# Substitutions in an antibody Fv against a Tistrella PqqD family protein

Target, a PqqD family protein from Tistrella: MPITPETTVTRNDDLMIAEIDGEVVLMHVDKGNYYGLDQIGSDIWERMAGPVSVADLHAALVADYEGDAEEIRADLMELLERMAEHDLVRVAA

Starting Fv, with heavy (HC) and light (LC) chains each numbered sequentially: VH: QVQLVQSGAEVKKPGASVKVSCKAFGYSFTLYSIHWVRQAPGQGLEWVGWIRPDSGSVNYAQKFQGRVTMTRDTSISTAYMELSRLRSDDTAVYYCARLSIISIALDIWGQGTMVTVSS VL: DIQMTQSPSSVSASVGDRVTIACRASESIYNFLNWYQQRPGKAPQLLIYAASNLESGVPSRFSGSGSGTDFTLTINSLQPEDFATYYCQQLLRGRVTFGGGTKLEIK

A model of the two together, with the target as the first chain:
Amino acid sequence: MPITPETTVTRNDDLMIAEIDGEVVLMHVDKGNYYGLDQIGSDIWERMAGPVSVADLHAALVADYEGDAEEIRADLMELLERMAEHDLVRVAA
Amino acid sequence: QVQLVQSGAEVKKPGASVKVSCKAFGYSFTLYSIHWVRQAPGQGLEWVGWIRPDSGSVNYAQKFQGRVTMTRDTSISTAYMELSRLRSDDTAVYYCARLSIISIALDIWGQGTMVTVSS
Amino acid sequence: DIQMTQSPSSVSASVGDRVTIACRASESIYNFLNWYQQRPGKAPQLLIYAASNLESGVPSRFSGSGSGTDFTLTINSLQPEDFATYYCQQLLRGRVTFGGGTKLEIK
Repeated sequence: MPITPETTVTRNDDLMIAEIDGEVVLMHVDKGNYYGLDQIGSDIWERMAGPVSVADLHAALVADYEGDAEEIRADLMELLERMAEHDLVRVAA
Repeated sequence: QVQLVQSGAEVKKPGASVKVSCKAFGYSFTLYSIHWVRQAPGQGLEWVGWIRPDSGSVNYAQKFQGRVTMTRDTSISTAYMELSRLRSDDTAVYYCARLSIISIALDIWGQGTMVTVSS
Repeated sequence: DIQMTQSPSSVSASVGDRVTIACRASESIYNFLNWYQQRPGKAPQLLIYAASNLESGVPSRFSGSGSGTDFTLTINSLQPEDFATYYCQQLLRGRVTFGGGTKLEIK
């Protein structure tokens, strides 16, 4: 399913979550796969503690990070697509 | 195009310092850590450290602690690595590389900067 | 720091061969193990991340497996462009260690 600015993202509820030196480690309880997030990825993860639209997440990143808004949007979209591919987040129409 | 472009080759004498630059193109510089990795001629890859461009926070390999300084200028999307008190065994190609946010892998590498230290 | 032991240090093979390269960590690194390919005179390139996932654009003849301490990179049906040096790499707890490298040479 393609992700758009109107897409709502939520965390996958079945993950085990740990923090190591300010970085989030995610594990599928059933599958045993591990995914690390660096500190910026961990910040983005915390902003998805509840359901959030891609547009709202983008606006929050633009407010807090220095950089071109369109580059931030493109990187966020790629990040969310990879998260969905690995079943770390769920997307809803 | 997403890429990292590094400054040109340097020739230095022992005891001097070198500062290598790494300019990011086509992605949000402040969202990705930059790692520095070196490779002496005919040798393997050796990690030097990383910098977070958003905060300036750094982490250095123990071998380089006290001799390396990593900085960045977010206004021009450029990271820097400075190595001081150079020795002949610091002769190497120095790479910068971007760390992916998920999976934590060095997914984009600069072209490398040859630093030659000779008396 | 976590030590990464790579074997063999070199291997000679022919086009069409299957090659397996091993990497061992001194302690469990879960699946936080990456593989890089470095062609002569070029920068390294990410090949496989998180032990078994191919980076975009990497041919399906490459595969990775393993978890914990023991990992393998497999190349099925070697092609001329695959003759390069391969490095495994971990970065658990924000620190990076590379294996010593495996040079794959044409026989």

All structures and changes in binding reported here were predicted, not measured.

## Variant 1

The HC Gly26Lys + HC Ser28Tyr + LC Tyr49Trp variant was predicted to engage the target far less strongly than the starting parent sequence. It could not be placed reliably. HC Ser28 had hydrogen-bonded to target Asp75 and the Glu71 and Ile72 backbone, a close fit that tyrosine may have disrupted.

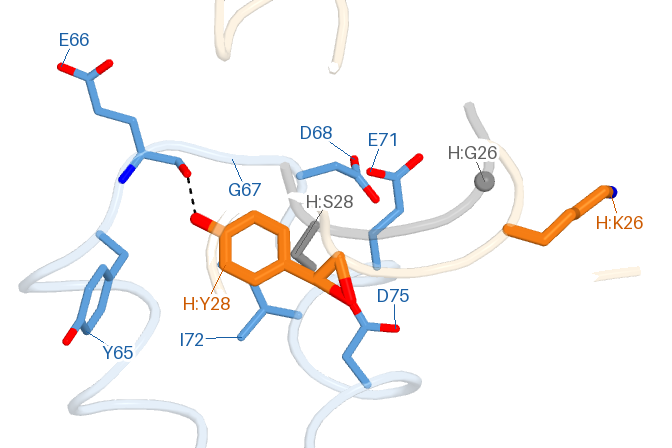
HC Ser28Tyr + HC Gly26Lys near target Glu71, Ile72 and Asp75, with old side chains gray, new ones orange and target residues blue. Throughout, dashed lines are the polar contacts of just the one model drawn; the text counts only contacts that most of the models share.

## Variant 2

Where HC Ser28Glu + HC Tyr32Asn was made, predicted affinity fell sharply, and no dependable pose emerged. HC Tyr32 had only grazed the target. Glutamate at HC 28 might have been repelled by target Glu71 and Asp75, although the substitutions were not separated.

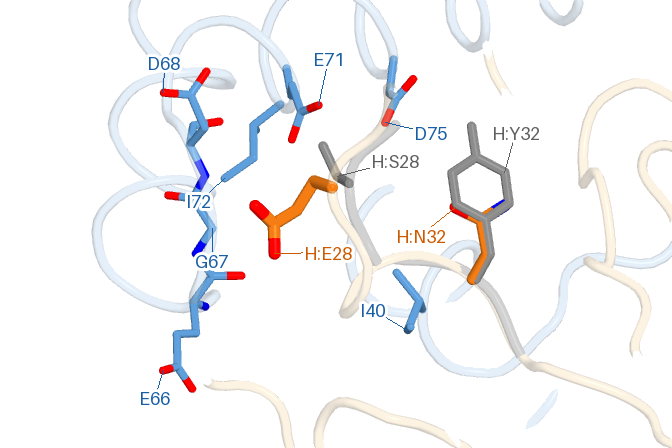
HC Ser28Glu + HC Tyr32Asn laid onto the parent pose, near target Ile40, Glu71 and Asp75.

## Variant 3

Binding was modelled for HC Ile101Val + LC Tyr49His, and the result was a large loss. HC Ile101 had rested against target Leu79, and LC Tyr49 had hydrogen-bonded to target His86. The shorter replacements may have fallen short of these partners, but the pose was too uncertain to tell.

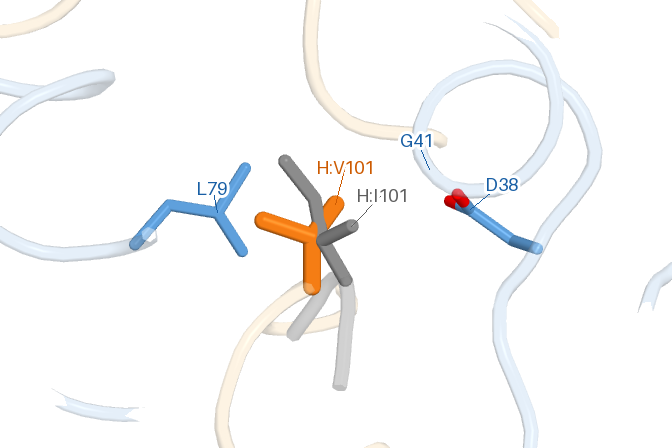
HC Ile101Val laid onto the parent pose, near target Asp38, Gly41 and Leu79.

## Variant 4

For HC Asp54Asn, the predicted binding verdict was favorable. This CDR-H2 residue stayed against target Tyr65 but left Ile40, while HC Arg52 gained a salt bridge to target Glu23. Removing a negative charge near target Asp64 and Glu66 plausibly eased repulsion. The variant became the parent sequence.

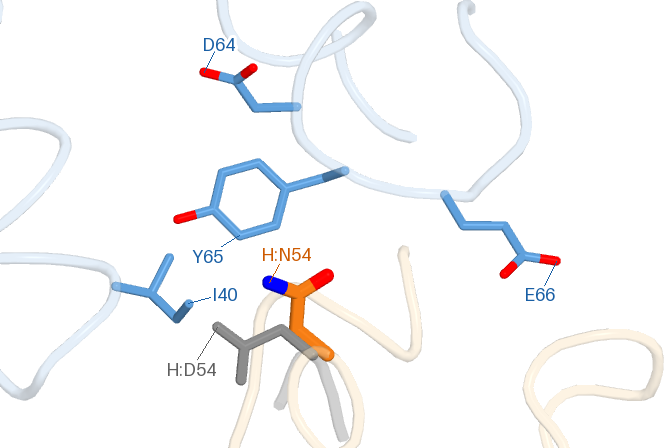
HC Asp54Asn with target Ile40, Asp64, Tyr65 and Glu66.

## Variant 5

The HC Ser28Lys + HC Ile102Phe + LC Phe32Met variant was predicted to bind much more weakly than the parent sequence, with no trustworthy pose. HC Ile102 had sat against target Leu37, and LC Phe32 along target Tyr34 to Gly36. Crowding at HC 28 or HC 102 was a possible cause.

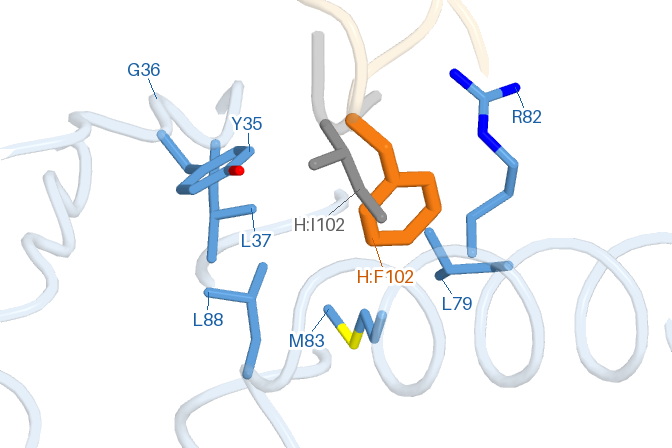
HC Ile102Phe laid onto the parent pose, among target Leu37, Leu79, Arg82 and Met83.

## Variant 6

With HC Gly26His + HC Ser28Tyr + HC Arg52His, computed affinity dropped steeply, and the binder's placement was unresolved. HC Arg52 had paired with target Glu23 and hydrogen-bonded to Gln39. Histidine, shorter and mostly neutral, was unlikely to replace it, and HC 28 again carried a bulky ring.

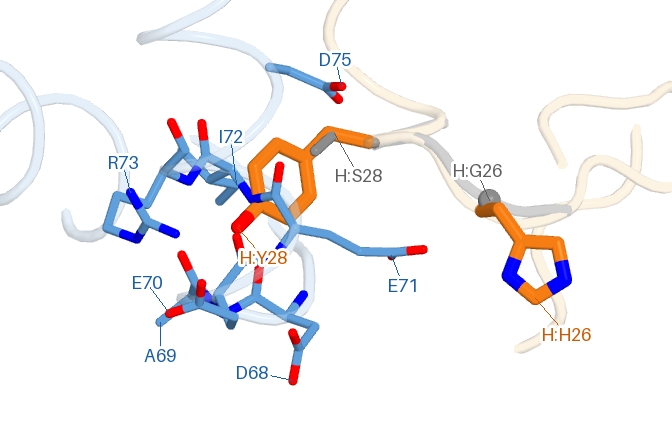
HC Ser28Tyr + HC Gly26His laid onto the parent pose, near target Glu71, Ile72 and Asp75.

## Variant 7

Modelling HC Ser100Ala + HC Ile104Lys + LC Asn31Met gave a gain in binding over the parent sequence. HC Lys104, in CDR-H3, retained isoleucine's contacts with target Gly36, Leu37 and Asp38 and added a salt bridge to Glu23. HC Ala100 made no lasting contact, and LC Met31 stayed against target Tyr34 without asparagine's hydrogen bond. The added charge was a plausible, unisolated explanation. All three substitutions were carried forward.

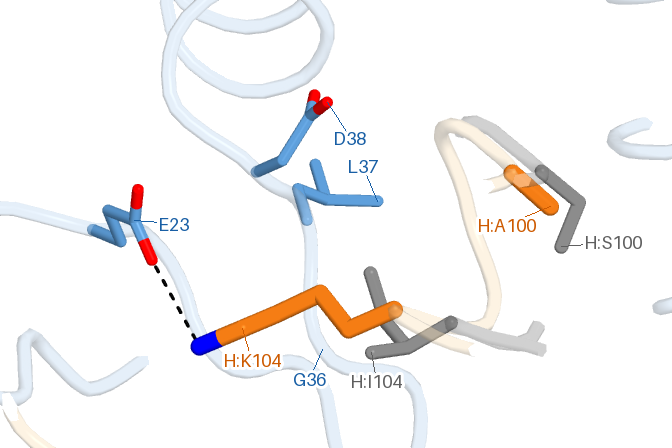
HC Ile104Lys + HC Ser100Ala with target Glu23, Gly36, Leu37 and Asp38.

## Variant 8

For HC Tyr27Ile + HC Thr30Asn + HC Ile102Thr, the computed verdict was strongly unfavorable. In CDR-H1, HC 27 lost its backbone hydrogen bond to target Glu71, and HC 30 its bond to the target Glu66 backbone. HC Thr102 kept target Leu37 and traded Arg82 for Met83, placing a hydroxyl in largely nonpolar surroundings. Either loop could have been responsible.

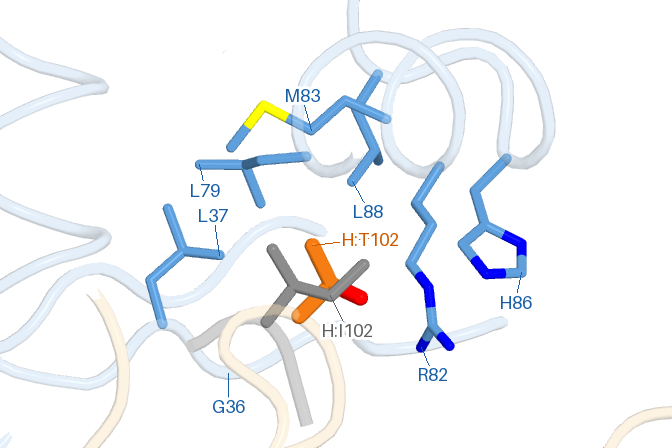
HC Ile102Thr with target Leu37, Arg82 and Met83.

## Variant 9

The HC Tyr27Phe + HC Ile102Leu + LC Tyr49Leu variant was predicted to engage the target about as strongly as the parent sequence, which was retained. HC Phe27 preserved the backbone hydrogen bond to target Glu71. HC Leu102 moved from target Leu37 and Arg82 to Leu79 and Met83, while LC Leu49 lost touch with target Tyr35. Gains and losses may have cancelled.

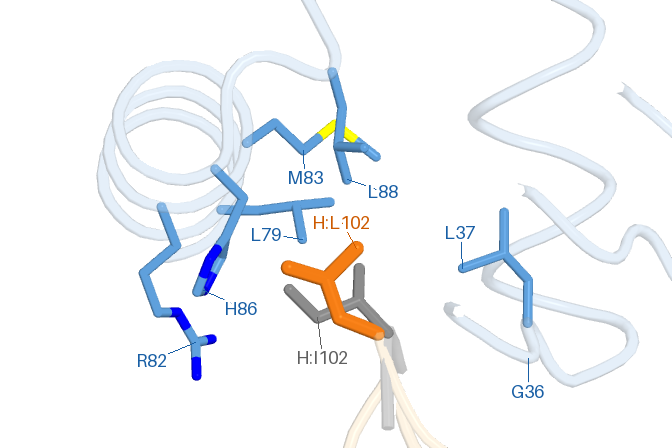
HC Ile102Leu with target Leu37, Leu79, Arg82 and Met83.

## Variant 10

Where HC Ile101Met + LC Tyr30Leu was made, predicted affinity climbed. HC Met101 kept the main-chain hydrogen bond to target Asp38 and the contact with Leu79, and now also nestled against Asp38, Ile40 and Gly41. Its flexible, unbranched chain seemed to fill this space better, though LC 30 also changed partners, from target Ile20 to Tyr34. Both substitutions entered the parent sequence.

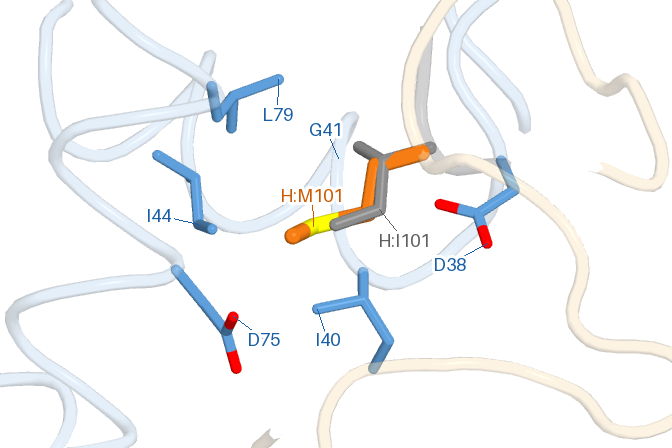
HC Ile101Met with target Asp38, Ile40, Gly41 and Leu79.

## Variant 11

Binding was computed for HC Thr30Asn + HC Leu31Ile, and the result was a heavy loss. HC Asn30 reproduced threonine's contacts with target Glu66, while HC Ile31 kept target Ile40 and Tyr65 but lost Ile72. Branching nearer the backbone may have fitted poorly, but the contacts hardly explained so large a drop.

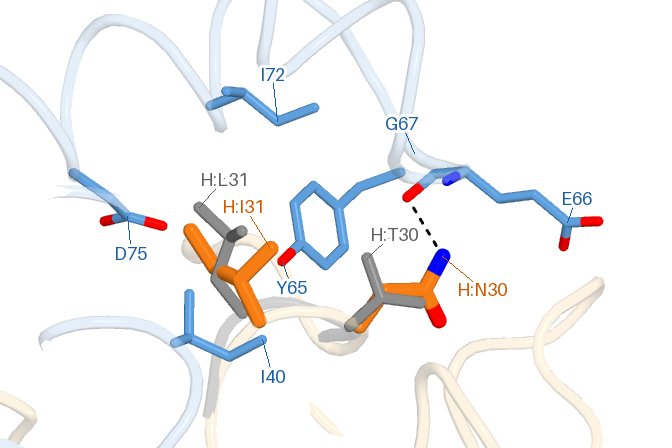
HC Leu31Ile + HC Thr30Asn with target Ile40, Tyr65, Glu66 and Ile72.

## Variant 12

For HC Tyr27Arg + HC Ala100Leu + HC Ser103Leu, the predicted verdict was very unfavorable. HC Leu103 touched target Tyr35 in place of serine's main-chain hydrogen bond to Gly36. The pose shifted, bringing HC Arg27 against target Ala74 and pulling HC Ser28 from target Glu71 and Ile72. HC Leu100 merely brushed target Arg82. The combined bulk probably displaced the loops.

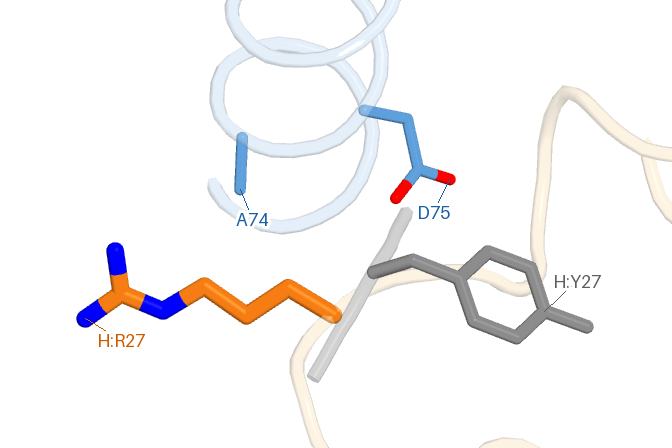
HC Tyr27Arg near target Ala74 and Asp75, with the parent laid onto the new pose.

## Variant 13

The HC Ser28Trp variant was predicted to engage the target far less strongly than the parent sequence. Tryptophan reached target Leu61 and Tyr65 but forfeited serine's hydrogen bonds to the Glu71 and Ile72 backbone. HC Thr30 lost its packing against target Glu66, and HC Leu31 left target Tyr65 and Ile72. The ring apparently gained contacts at its neighbors' expense.

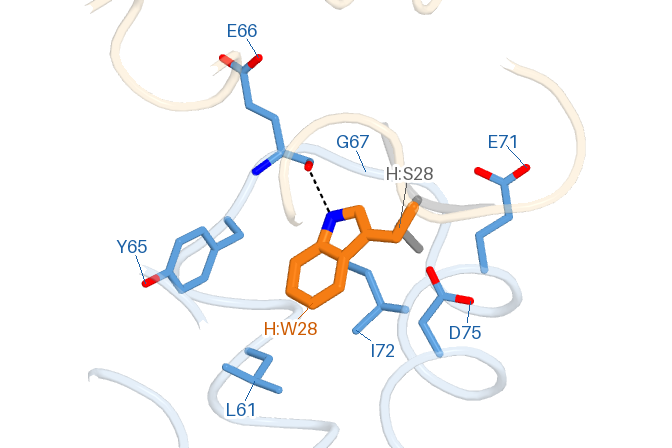
HC Ser28Trp with target Leu61, Tyr65, Glu71, Ile72 and Asp75.

## Variant 14

With LC Tyr49Glu, modelled affinity was roughly preserved. This framework position exchanged a hydrogen bond to target His86 for a salt bridge to Arg82, but LC Glu55 lost its own bridge to that arginine. One ion pair seemingly just replaced another, and the parent sequence stood.

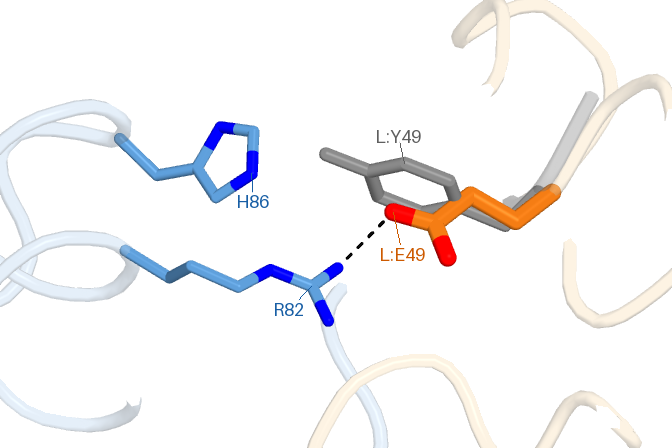
LC Tyr49Glu with target Arg82 and His86.

## Variant 15

Binding was modelled for HC Ser33Ala, and the result was near parity with the parent sequence. Both side chains only skimmed target Asp38, suggesting that this CDR-H1 hydroxyl contributed little. The substitution was not kept.

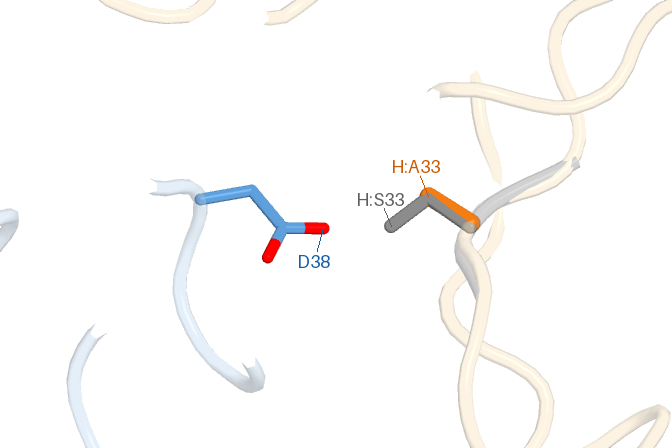
HC Ser33Ala beside target Asp38.

## Variant 16

For HC Ser28Ala + HC Ile102Leu + LC Phe32Leu, the computed verdict was favorable. HC Ala28 gave up serine's side-chain hydrogen bonds but lay against target Glu71 and Ile72, its backbone still bonded to Asp75. HC Leu102 exchanged target Leu79 for Leu88. LC Leu32 kept target Tyr35 and Gly36 while losing Val25 and Tyr34, and LC Ala50 and LC Leu92 reached target Tyr35 and Ile20, respectively. Overall fit may have improved, with no single substitution shown responsible. All three joined the parent sequence.

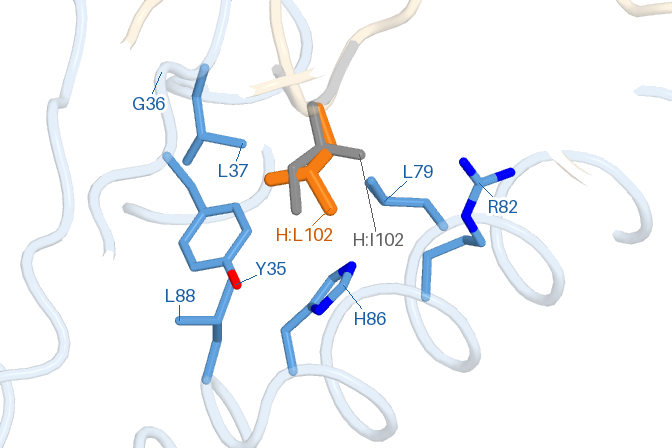
HC Ile102Leu with target Tyr35, Leu37, Leu79, Arg82 and Leu88.

## Variant 17

The HC Leu31Val + HC Arg52Lys + HC Asn54Tyr variant was predicted to bind less strongly than the parent sequence. HC Val31 touched target Ile40 instead of Tyr65 and Ile72. HC Lys52 held target Gln39 but lost the Glu23 salt bridge, and HC Tyr54 bonded to target Gln39 instead of the Asp64 and Glu66 backbone. Any of these losses could have contributed.

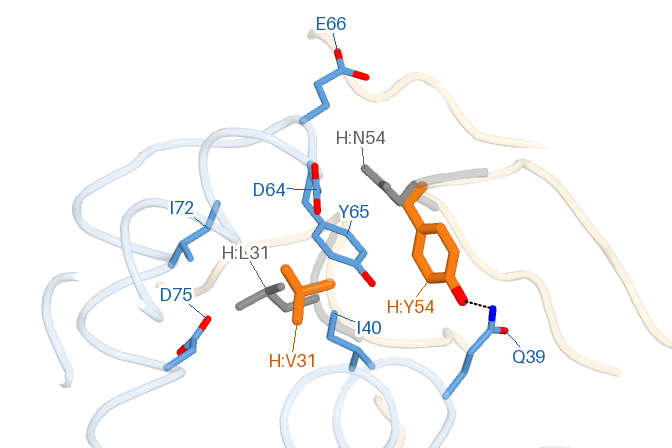
HC Asn54Tyr + HC Leu31Val with target Gln39, Ile40, Asp64, Tyr65, Glu66 and Ile72.

## What the predictions favored

Variant 16 was best overall, with far better predicted binding than the start: VH: QVQLVQSGAEVKKPGASVKVSCKAFGYAFTLYSIHWVRQAPGQGLEWVGWIRPNSGSVNYAQKFQGRVTMTRDTSISTAYMELSRLRSDDTAVYYCARLAMLSKALDIWGQGTMVTVSS VL: DIQMTQSPSSVSASVGDRVTIACRASESILMLLNWYQQRPGKAPQLLIYAASNLESGVPSRFSGSGSGTDFTLTINSLQPEDFATYYCQQLLRGRVTFGGGTKLEIK

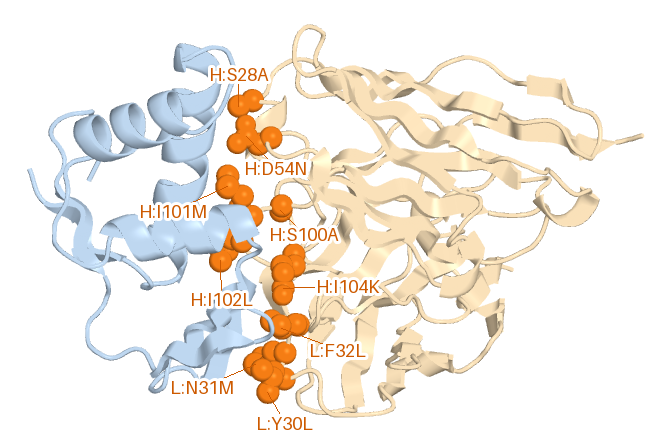
The final complex, with the target pale blue, the binder pale orange and side chains differing from the start as orange spheres.

The predictions favored a CDR-H3 that paired its backbone with target Gly36 and Asp38 through HC 103 and HC 101. Its preferred side chains were methionine at HC 101, leucine or isoleucine at HC 102 against target Leu37, and lysine at HC 104. Target Glu23 was met by both that lysine and HC Arg52. Near target Asp64 and Glu66, neutral asparagine at HC 54 outperformed aspartate, the only gain traced to a single substitution.

CDR-H1 did best with alanine or serine at HC 28, threonine at HC 30 and leucine at HC 31. Nonpolar side chains at LC 30 to 32 covered the target strand around Tyr34 and Tyr35, while HC 33 and LC 49 tolerated some change.

The clearest thing to avoid was bulk at HC 28, where every larger residue accompanied a large predicted loss. Combined substitutions also argued, less directly, against shortening HC 101, polar or aromatic residues at HC 102, β-branching at HC 31 and replacing HC Arg52.